# Fitting a helical minibinder to a VapC toxin

How does a small protein cover a greasy patch while satisfying the charged and polar groups around it? That is the problem posed by this site on a type II toxin-antitoxin system VapC family toxin from Nostocales. Our 73-residue binder meets it with its second and third helices.

Target sequence: MAYLIDTNIILIIAQPHHPMCPESLNALATLRRKQETCYLTHQNLVEFWHSATRPVEKNGLGMSLIAAEAELEKLENFFPILPDIPEIYQHWKQIVIEYGVMGVNVHDARLVAVMFAHQITHLLTFNMSDFKRYGNKITPVHPNTLLI

Starting binder: MSLEEVENQRSYLARVLEELKAEGDESNADIIRMLEYAIEAFDLFRGPNGNLSDVEIDFLSRLFSELIEEVEQ

The predicted pose of the binder on its target:
């Protein structure tokens, strides 16, 4: 199977002190051993940069630009990157209309649109509830389910 | 960091893990779980061939360095 990685996973592995970092790396290692490819998309990398460079007092990671650039390069070397293709916008538009998606939730809907466009059905995420509405079309997978 | 250095970190943390489990103190449950996940991640990435990519070494060594600091406090 192929997996898309939720942005929160790459934010966690960028923070070695994060209590979920060991679990996240373990889950990624488990998928690799099963020969299941874990993809990022450009949206993941853009969202990573946004969160990584925001000040800590605004719930960002407070990374310097040099540190964020170095981490982005590591992510690009660790994960294959799915291309942006025109079908993503078409799927996204259909999704937000069909599911009544509003506000900040449009970004999660765009990740689902990437999955449709690239025929990826599994999403590695800690935030199962954020993708519950899409559960008839995709399979959210929590890292804990892979560790056993 | 080199493969040898991250292997040394793993070996040290594996000894610490065994000592913590032998103590049987429930207050160590979280650090024990974190050590188990991290050590297993190393072993899974390494696989039967015993090789790690440079990026795998980097992610694992950063994690191991944090866990070493935590157990030495």
């Amino acid at each position: 199977m192929a997996y898309l990685i939720d942005t929160n996973i790459i934010l966690i592995i960028a923070q070695p002190h994060h209590p979920m970092c060991p679990e996240s790396l373990n889950a990624l290692a488990t998928l690799r051993r099963k020969q299941e490819t874990c993809y990022l998309t450009h949206q993941n990398l853009v969202e990573f940069w946004h969160s990584a460079t925001r000040p800590v007092e605004k719930n960002g990671l407070g990374m310097s630009l040099i540190a964020a650039e170095a981490e982005l390069e590591k992510l690009e070397n660790f994960f294959p990157i799915l291309p942006d293709i025109p079908e993503i916008y078409q799927h996204w538009k259909q999704i937000v209309i069909e599911y009544g998606v509003m506000g900040v939730n449009v970004h999660d809907a765009r990740l689902v649109a990437v999955m449709f466009a690239h025929q990826i059905t599994h999403l590695l995420t800690f935030n199962m509830s954020d993708f519950k509405r899409y559960g008839n079309k995709i399979t959210p997978v929590h890292p804990n389910t892979l560790l056993i | 960091m080199s493969l040898e250095e991250v292997e040394n970190q793993r070996s040290y943390l594996a000894r610490v893990l065994e000592e913590l489990k032998a103590e049987g103190d429930e207050s160590n449950a979280d650090i024990i779980r974190m050590l188990e996940y991290a050590i297993e991640a190393f072993d899974l990435f390494r696989g039967p061939n015993g090789n790690l990519s440079d990026v795998e070494i980097d992610f694992l060594s950063r994690l191991f360095s944090e866990l070493i600091e935590e157990v030495e406090q």

Every structure and outcome here is a computed prediction, with nothing measured at the bench. Each mutant is compared with the parent sequence, meaning the best design so far.

## 1. Y37L/F59W

Q: Claim: Y37L/F59W is a better predicted binder than the starting sequence. Agree or disagree?

A: Agree, it is predicted to bind better. In helix 3, W59 keeps the phenylalanine's contacts with target I13, L25 and F78 and adds F79. In helix 2, L37 keeps the tyrosine's partners and also rests against target N26. The larger ring may fill the hydrophobic patch better, though neither change is isolated. Both carry forward.

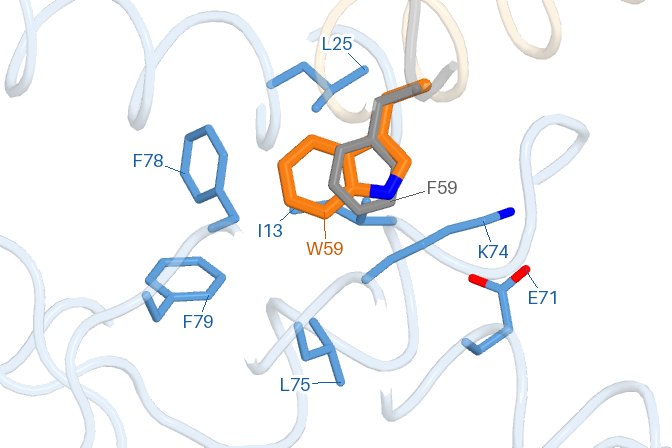
F59W, with the old side chain gray, the new one orange, and target residues including I13, L25, F78 and F79 blue. In every panel, a dashed line is a polar contact in that particular model; only those that persist from model to model count as bonds in the text.

## 2. L37P/E56Q

Q: Is L37P/E56Q predicted to bind more tightly than the parent sequence?

A: No, far less tightly. No reliable binding arrangement emerges, so contacts cannot be compared. Proline probably disrupts helix 2, while glutamine lacks the charge behind E56's salt bridge to target R32.

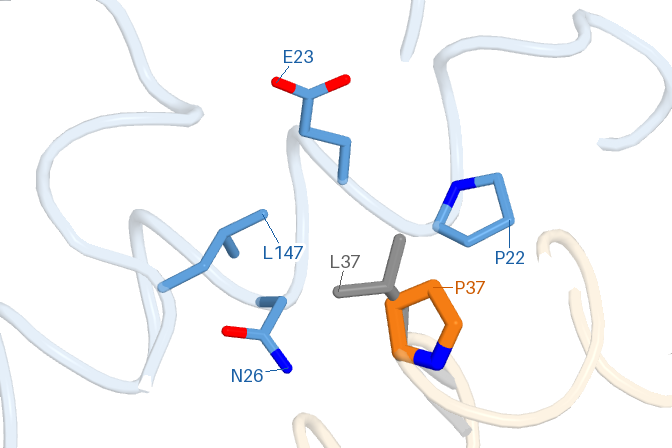
L37P, overlaid on the parent's pose beside target P22, E23, N26 and L147.

## 3. L44M/R62D

Q: Can you tell me whether predicted binding gets worse or better with L44M/R62D?

A: Most likely neither. In helix 2, M44 covers target A29, T30 and R33, as leucine does. In helix 3, D62 gives up a salt bridge to target E71 but also removes a positive charge near target K74, so the effects may cancel. The parent sequence stays.

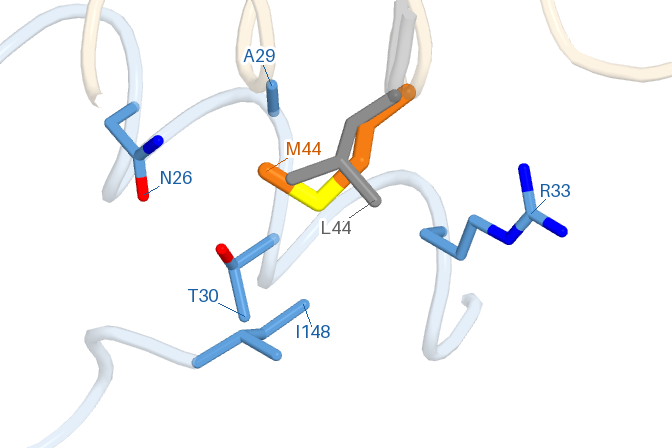
L44M beside target A29, T30 and R33.

## 4. L37W/D58S

Q: How does L37W/D58S look for binding?

A: Unremarkable, with predicted binding about unchanged. W37 touches the same target residues as leucine despite its bulk. In helix 3, S58 replaces a salt bridge to target K74 with a hydrogen bond, perhaps an adequate substitute. Neither change is kept.

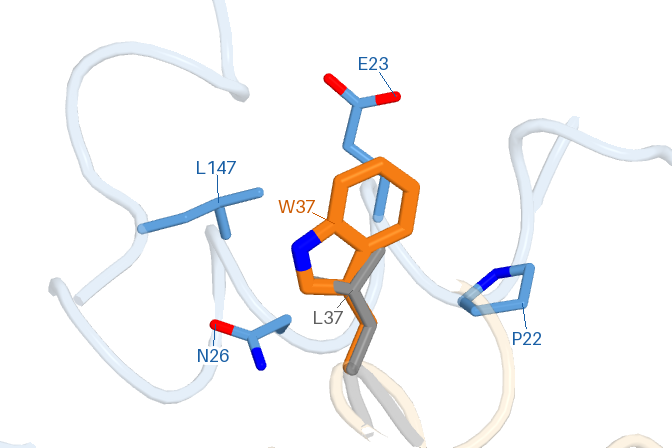
L37W beside target P22, E23, N26 and L147.

## 5. L37F/A38L

Q: Claim: L37F/A38L outdoes the parent sequence in predicted binding. Agree or disagree?

A: Disagree; it is predicted to bind far worse. F37 loses packing against target N26 and L147, while L38 only grazes target P22 and L25. These small differences hardly explain so large a drop; possibly helix 2 has little room at position 38.

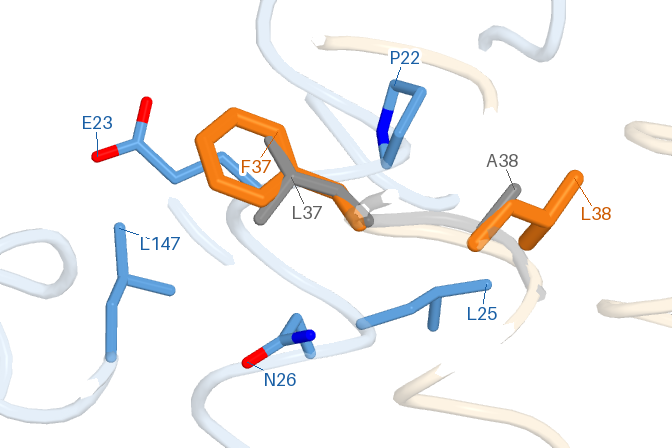
L37F/A38L near target P22, L25, N26 and L147.

## 6. L37Y/E66A

Q: Is L37Y/E66A expected to bind more tightly than the parent sequence?

A: Yes, more tightly. Position 37 returns to tyrosine, and A66 in helix 3 still touches target P16 and H17. Elsewhere, binder E69 gains a hydrogen bond to target H17, L44 reaches target I148, and W59 trades target F79 for K74. A small, uncharged residue may settle more easily against the target's loop, though the changes share the credit. This becomes the parent sequence.

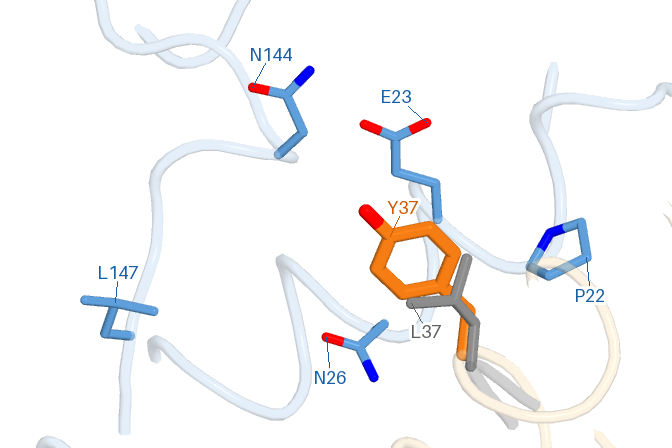
L37Y beside target P22, E23 and N26.

## 7. L44R/A66S

Q: Tell me, please, does modelled binding get worse or better with L44R/A66S?

A: Worse, most likely. R44 forms hydrogen bonds to target N26 and T30 but loses leucine's contacts with R33 and I148. S66 adds hydrogen bonds to target H17 and the P16 backbone. Polar groups must shed water to pair up, so these bonds may not repay the lost packing.

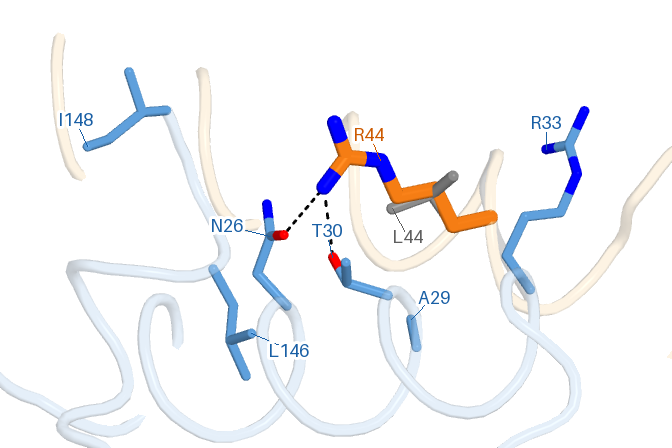
L44R near target N26, T30, R33 and I148.

## 8. L44N/F45W

Q: How does L44N/F45W look for binding?

A: Poor; predicted binding deteriorates. N44 retains target A29 but lets go of T30, R33 and I148. Next door, W45 keeps the phenylalanine's partners and adds target L25. Lost hydrophobic coverage at 44 is a plausible cause, although the bulkier ring may also cost something.

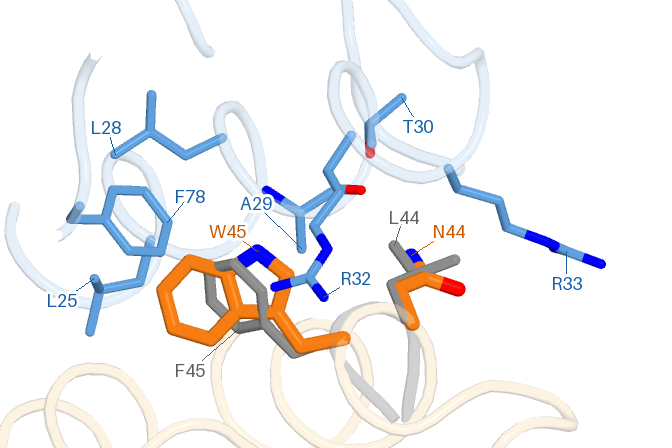
L44N/F45W among target L25, A29, R32, R33 and F78.

## 9. L44Y/E56I

Q: Claim: L44Y/E56I is a better predicted binder than the parent sequence. Agree or disagree?

A: Disagree; it is predicted to bind far worse. The binder sits differently, with Y44 now by target I13, K74, L75 and F78, and I56 by target P16. Added bulk at 44, together with losing the salt bridge to target R32, may undermine the original arrangement.

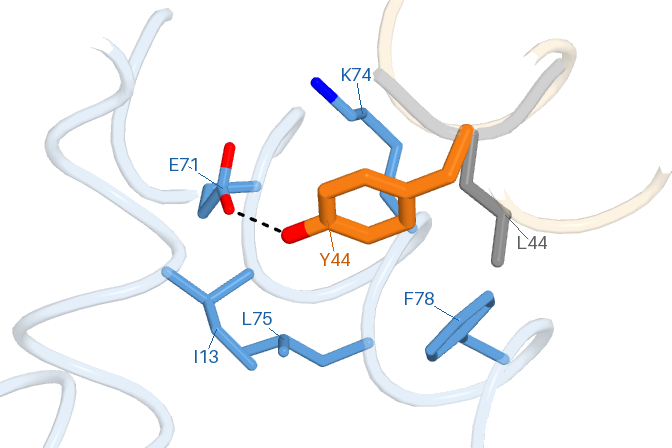
L44Y near target I13, E71, K74, L75 and F78, with the parent overlaid on the mutant's pose.

## 10. W59M/A66E

Q: Is W59M/A66E computed to bind more tightly than the parent sequence?

A: No, less tightly. M59 keeps target L25 and F78 but loses I13, K74 and L75, along with the hydrogen bond that tryptophan makes to target E71 in this parent. E66 touches the same loop residues as alanine. The contacts suggest that the broad ring and its NH are missed, but restoring glutamate may contribute.

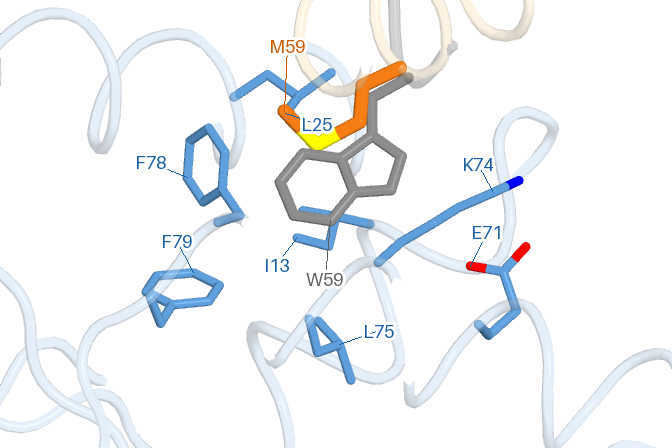
W59M among target I13, L25, E71, K74, L75 and F78.

## 11. E40G/R46Y

Q: Can you tell me whether predicted binding gets worse or better with E40G/R46Y?

A: Far worse, most likely. G40 loses the hydrogen bond to target N26, and binder W59 slips from target E71 and K74. Position 46 has no lasting target contact before or after. Glycine may loosen helix 2, and replacing arginine may affect the binder's own fold.

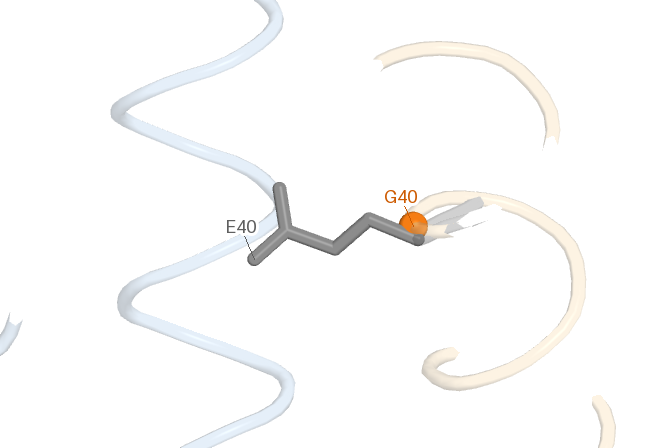
E40G, with the parent overlaid on the mutant's pose and no target residue near enough to draw.

## 12. E56L/E69L

Q: How does E56L/E69L look for binding?

A: Unremarkable, with computed binding about the same. L56 stays against target F78 without the salt bridge to R32, and L69 merely brushes target H17 instead of hydrogen bonding. These polar links from helix 3 therefore seem dispensable. The parent sequence stays.

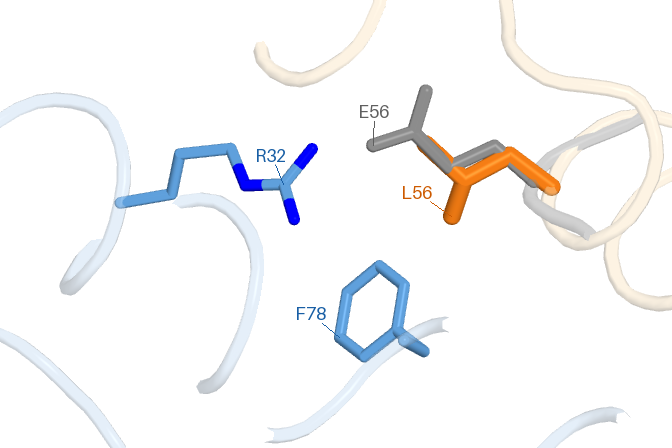
E56L beside target R32 and F78.

## 13. E40R/L63M

Q: Claim: E40R/L63M beats the parent sequence in predicted binding. Agree or disagree?

A: Disagree; the prediction is about equal. M63 in helix 3 covers target C21, P22 and L25, as leucine does. R40 preserves the hydrogen bond to target N26 and adds others to T30 and the L146 and L147 backbone. Meanwhile, binder Y37 loses its backbone hydrogen bond to N26 and L44 leaves target I148, perhaps offsetting the gains. Neither change carries forward.

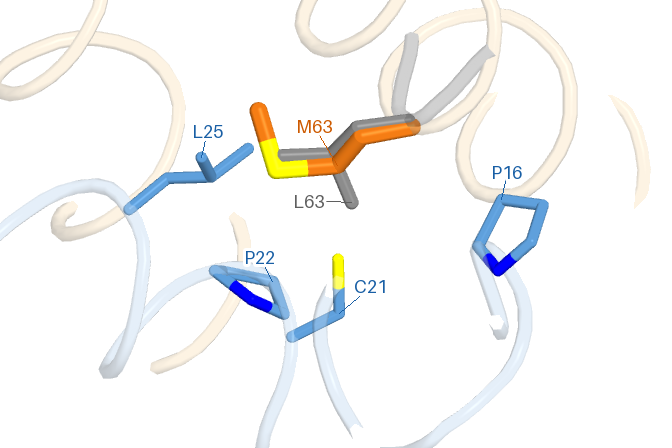
L63M beside target C21, P22 and L25.

## 14. M34I/E40I

Q: Is M34I/E40I predicted to bind more tightly than the parent sequence?

A: No, less tightly. I34 still touches target P22, but I40 exchanges the hydrogen bond to target N26 for contact with I148. Binder W59 also loses its bond to target E71. Those losses may matter, as may placing beta-branched residues, which suit helices less well, in helix 2.

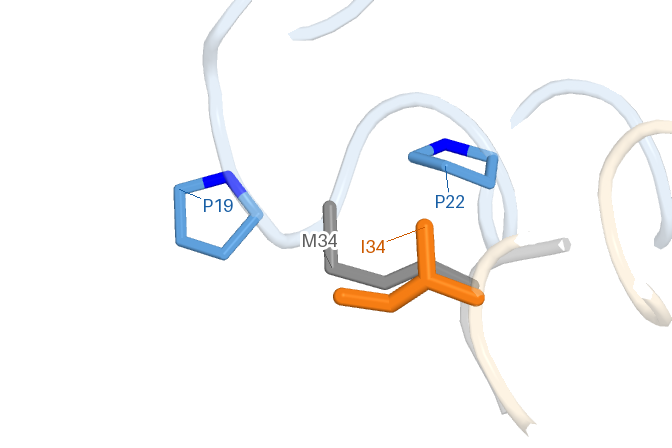
M34I beside target P19 and P22.

## 15. D43N/A66L

Q: Tell me, please, does expected binding get worse or better with D43N/A66L?

A: Far worse, most likely. N43 in helix 2 still only skims target R33, and L66 still meets target P16 and H17, so their contacts explain little. Elsewhere, binder L44 loses target I148 and W59 loses its bond to target E71. Leucine may crowd the loop, or removing D43's charge may weaken attraction to R33.

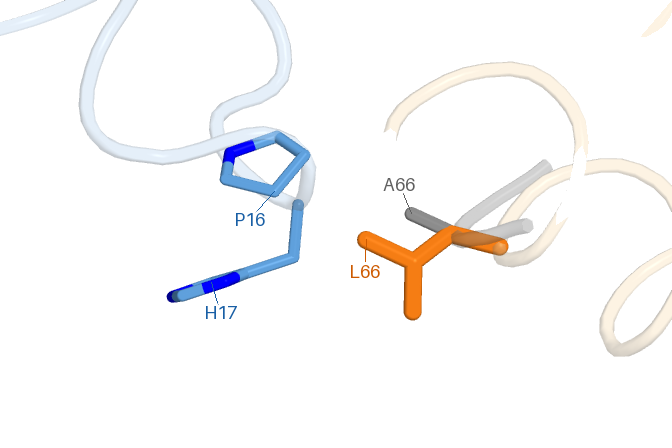
A66L beside target P16 and H17.

## 16. M34A/A38M

Q: How does M34A/A38M look for binding?

A: Poor; predicted binding deteriorates sharply. A34 still touches target P22, and M38 now lies against target P22 and L25. However, binder A41 loses target L25, and W59 loses target E71 and K74. As with A38L, bulk at 38 may disturb the fit, though neither substitution is tested alone.

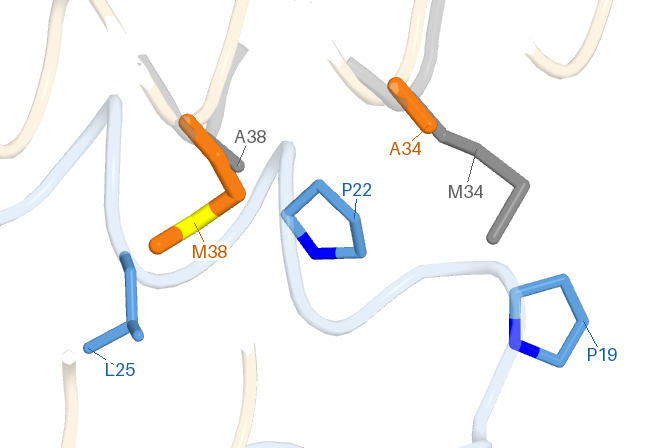
M34A/A38M near target P19, P22 and L25.

## What does this target want?

The best predicted binder overall is mutant 6, which differs from the start by F59W/E66A.

Final binder: MSLEEVENQRSYLARVLEELKAEGDESNADIIRMLEYAIEAFDLFRGPNGNLSDVEIDWLSRLFSALIEEVEQ

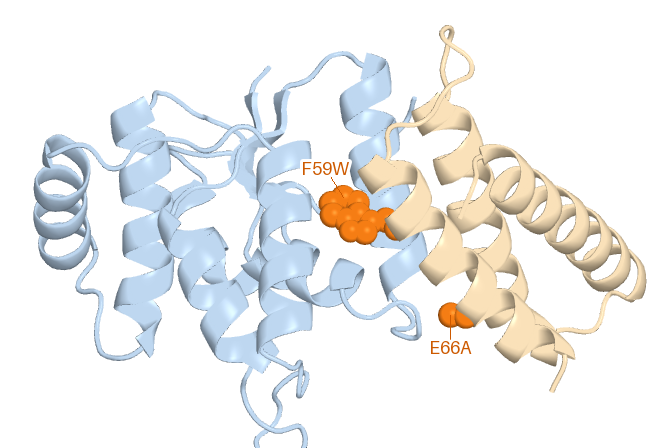
The final complex, with the target pale blue, the binder pale orange, and the F59W/E66A side chains as orange spheres.

The predictions favor a hydrophobic center, with tryptophan at binder position 59 spanning target I13, L25, L75 and F78 and hydrogen bonding to E71. Leucine or methionine suits 44, against target A29, T30 and R33, and also 63, against target C21, P22 and L25. Binder A41, F45 and V55 complete this surface, while 37 appears to accept tyrosine, leucine or tryptophan.

Around that center, they favor alanine at binder positions 38 and 66, and a side chain at 40 that can hydrogen bond to target N26. The salt bridges from binder 56, 58 and 62 each seem negotiable.

Because the changes come in pairs, these preferences remain inferences. On that footing, the predictions argue against proline or glycine in helix 2, bulk at 38 or 66, and trading hydrophobic coverage at 44 for polar groups.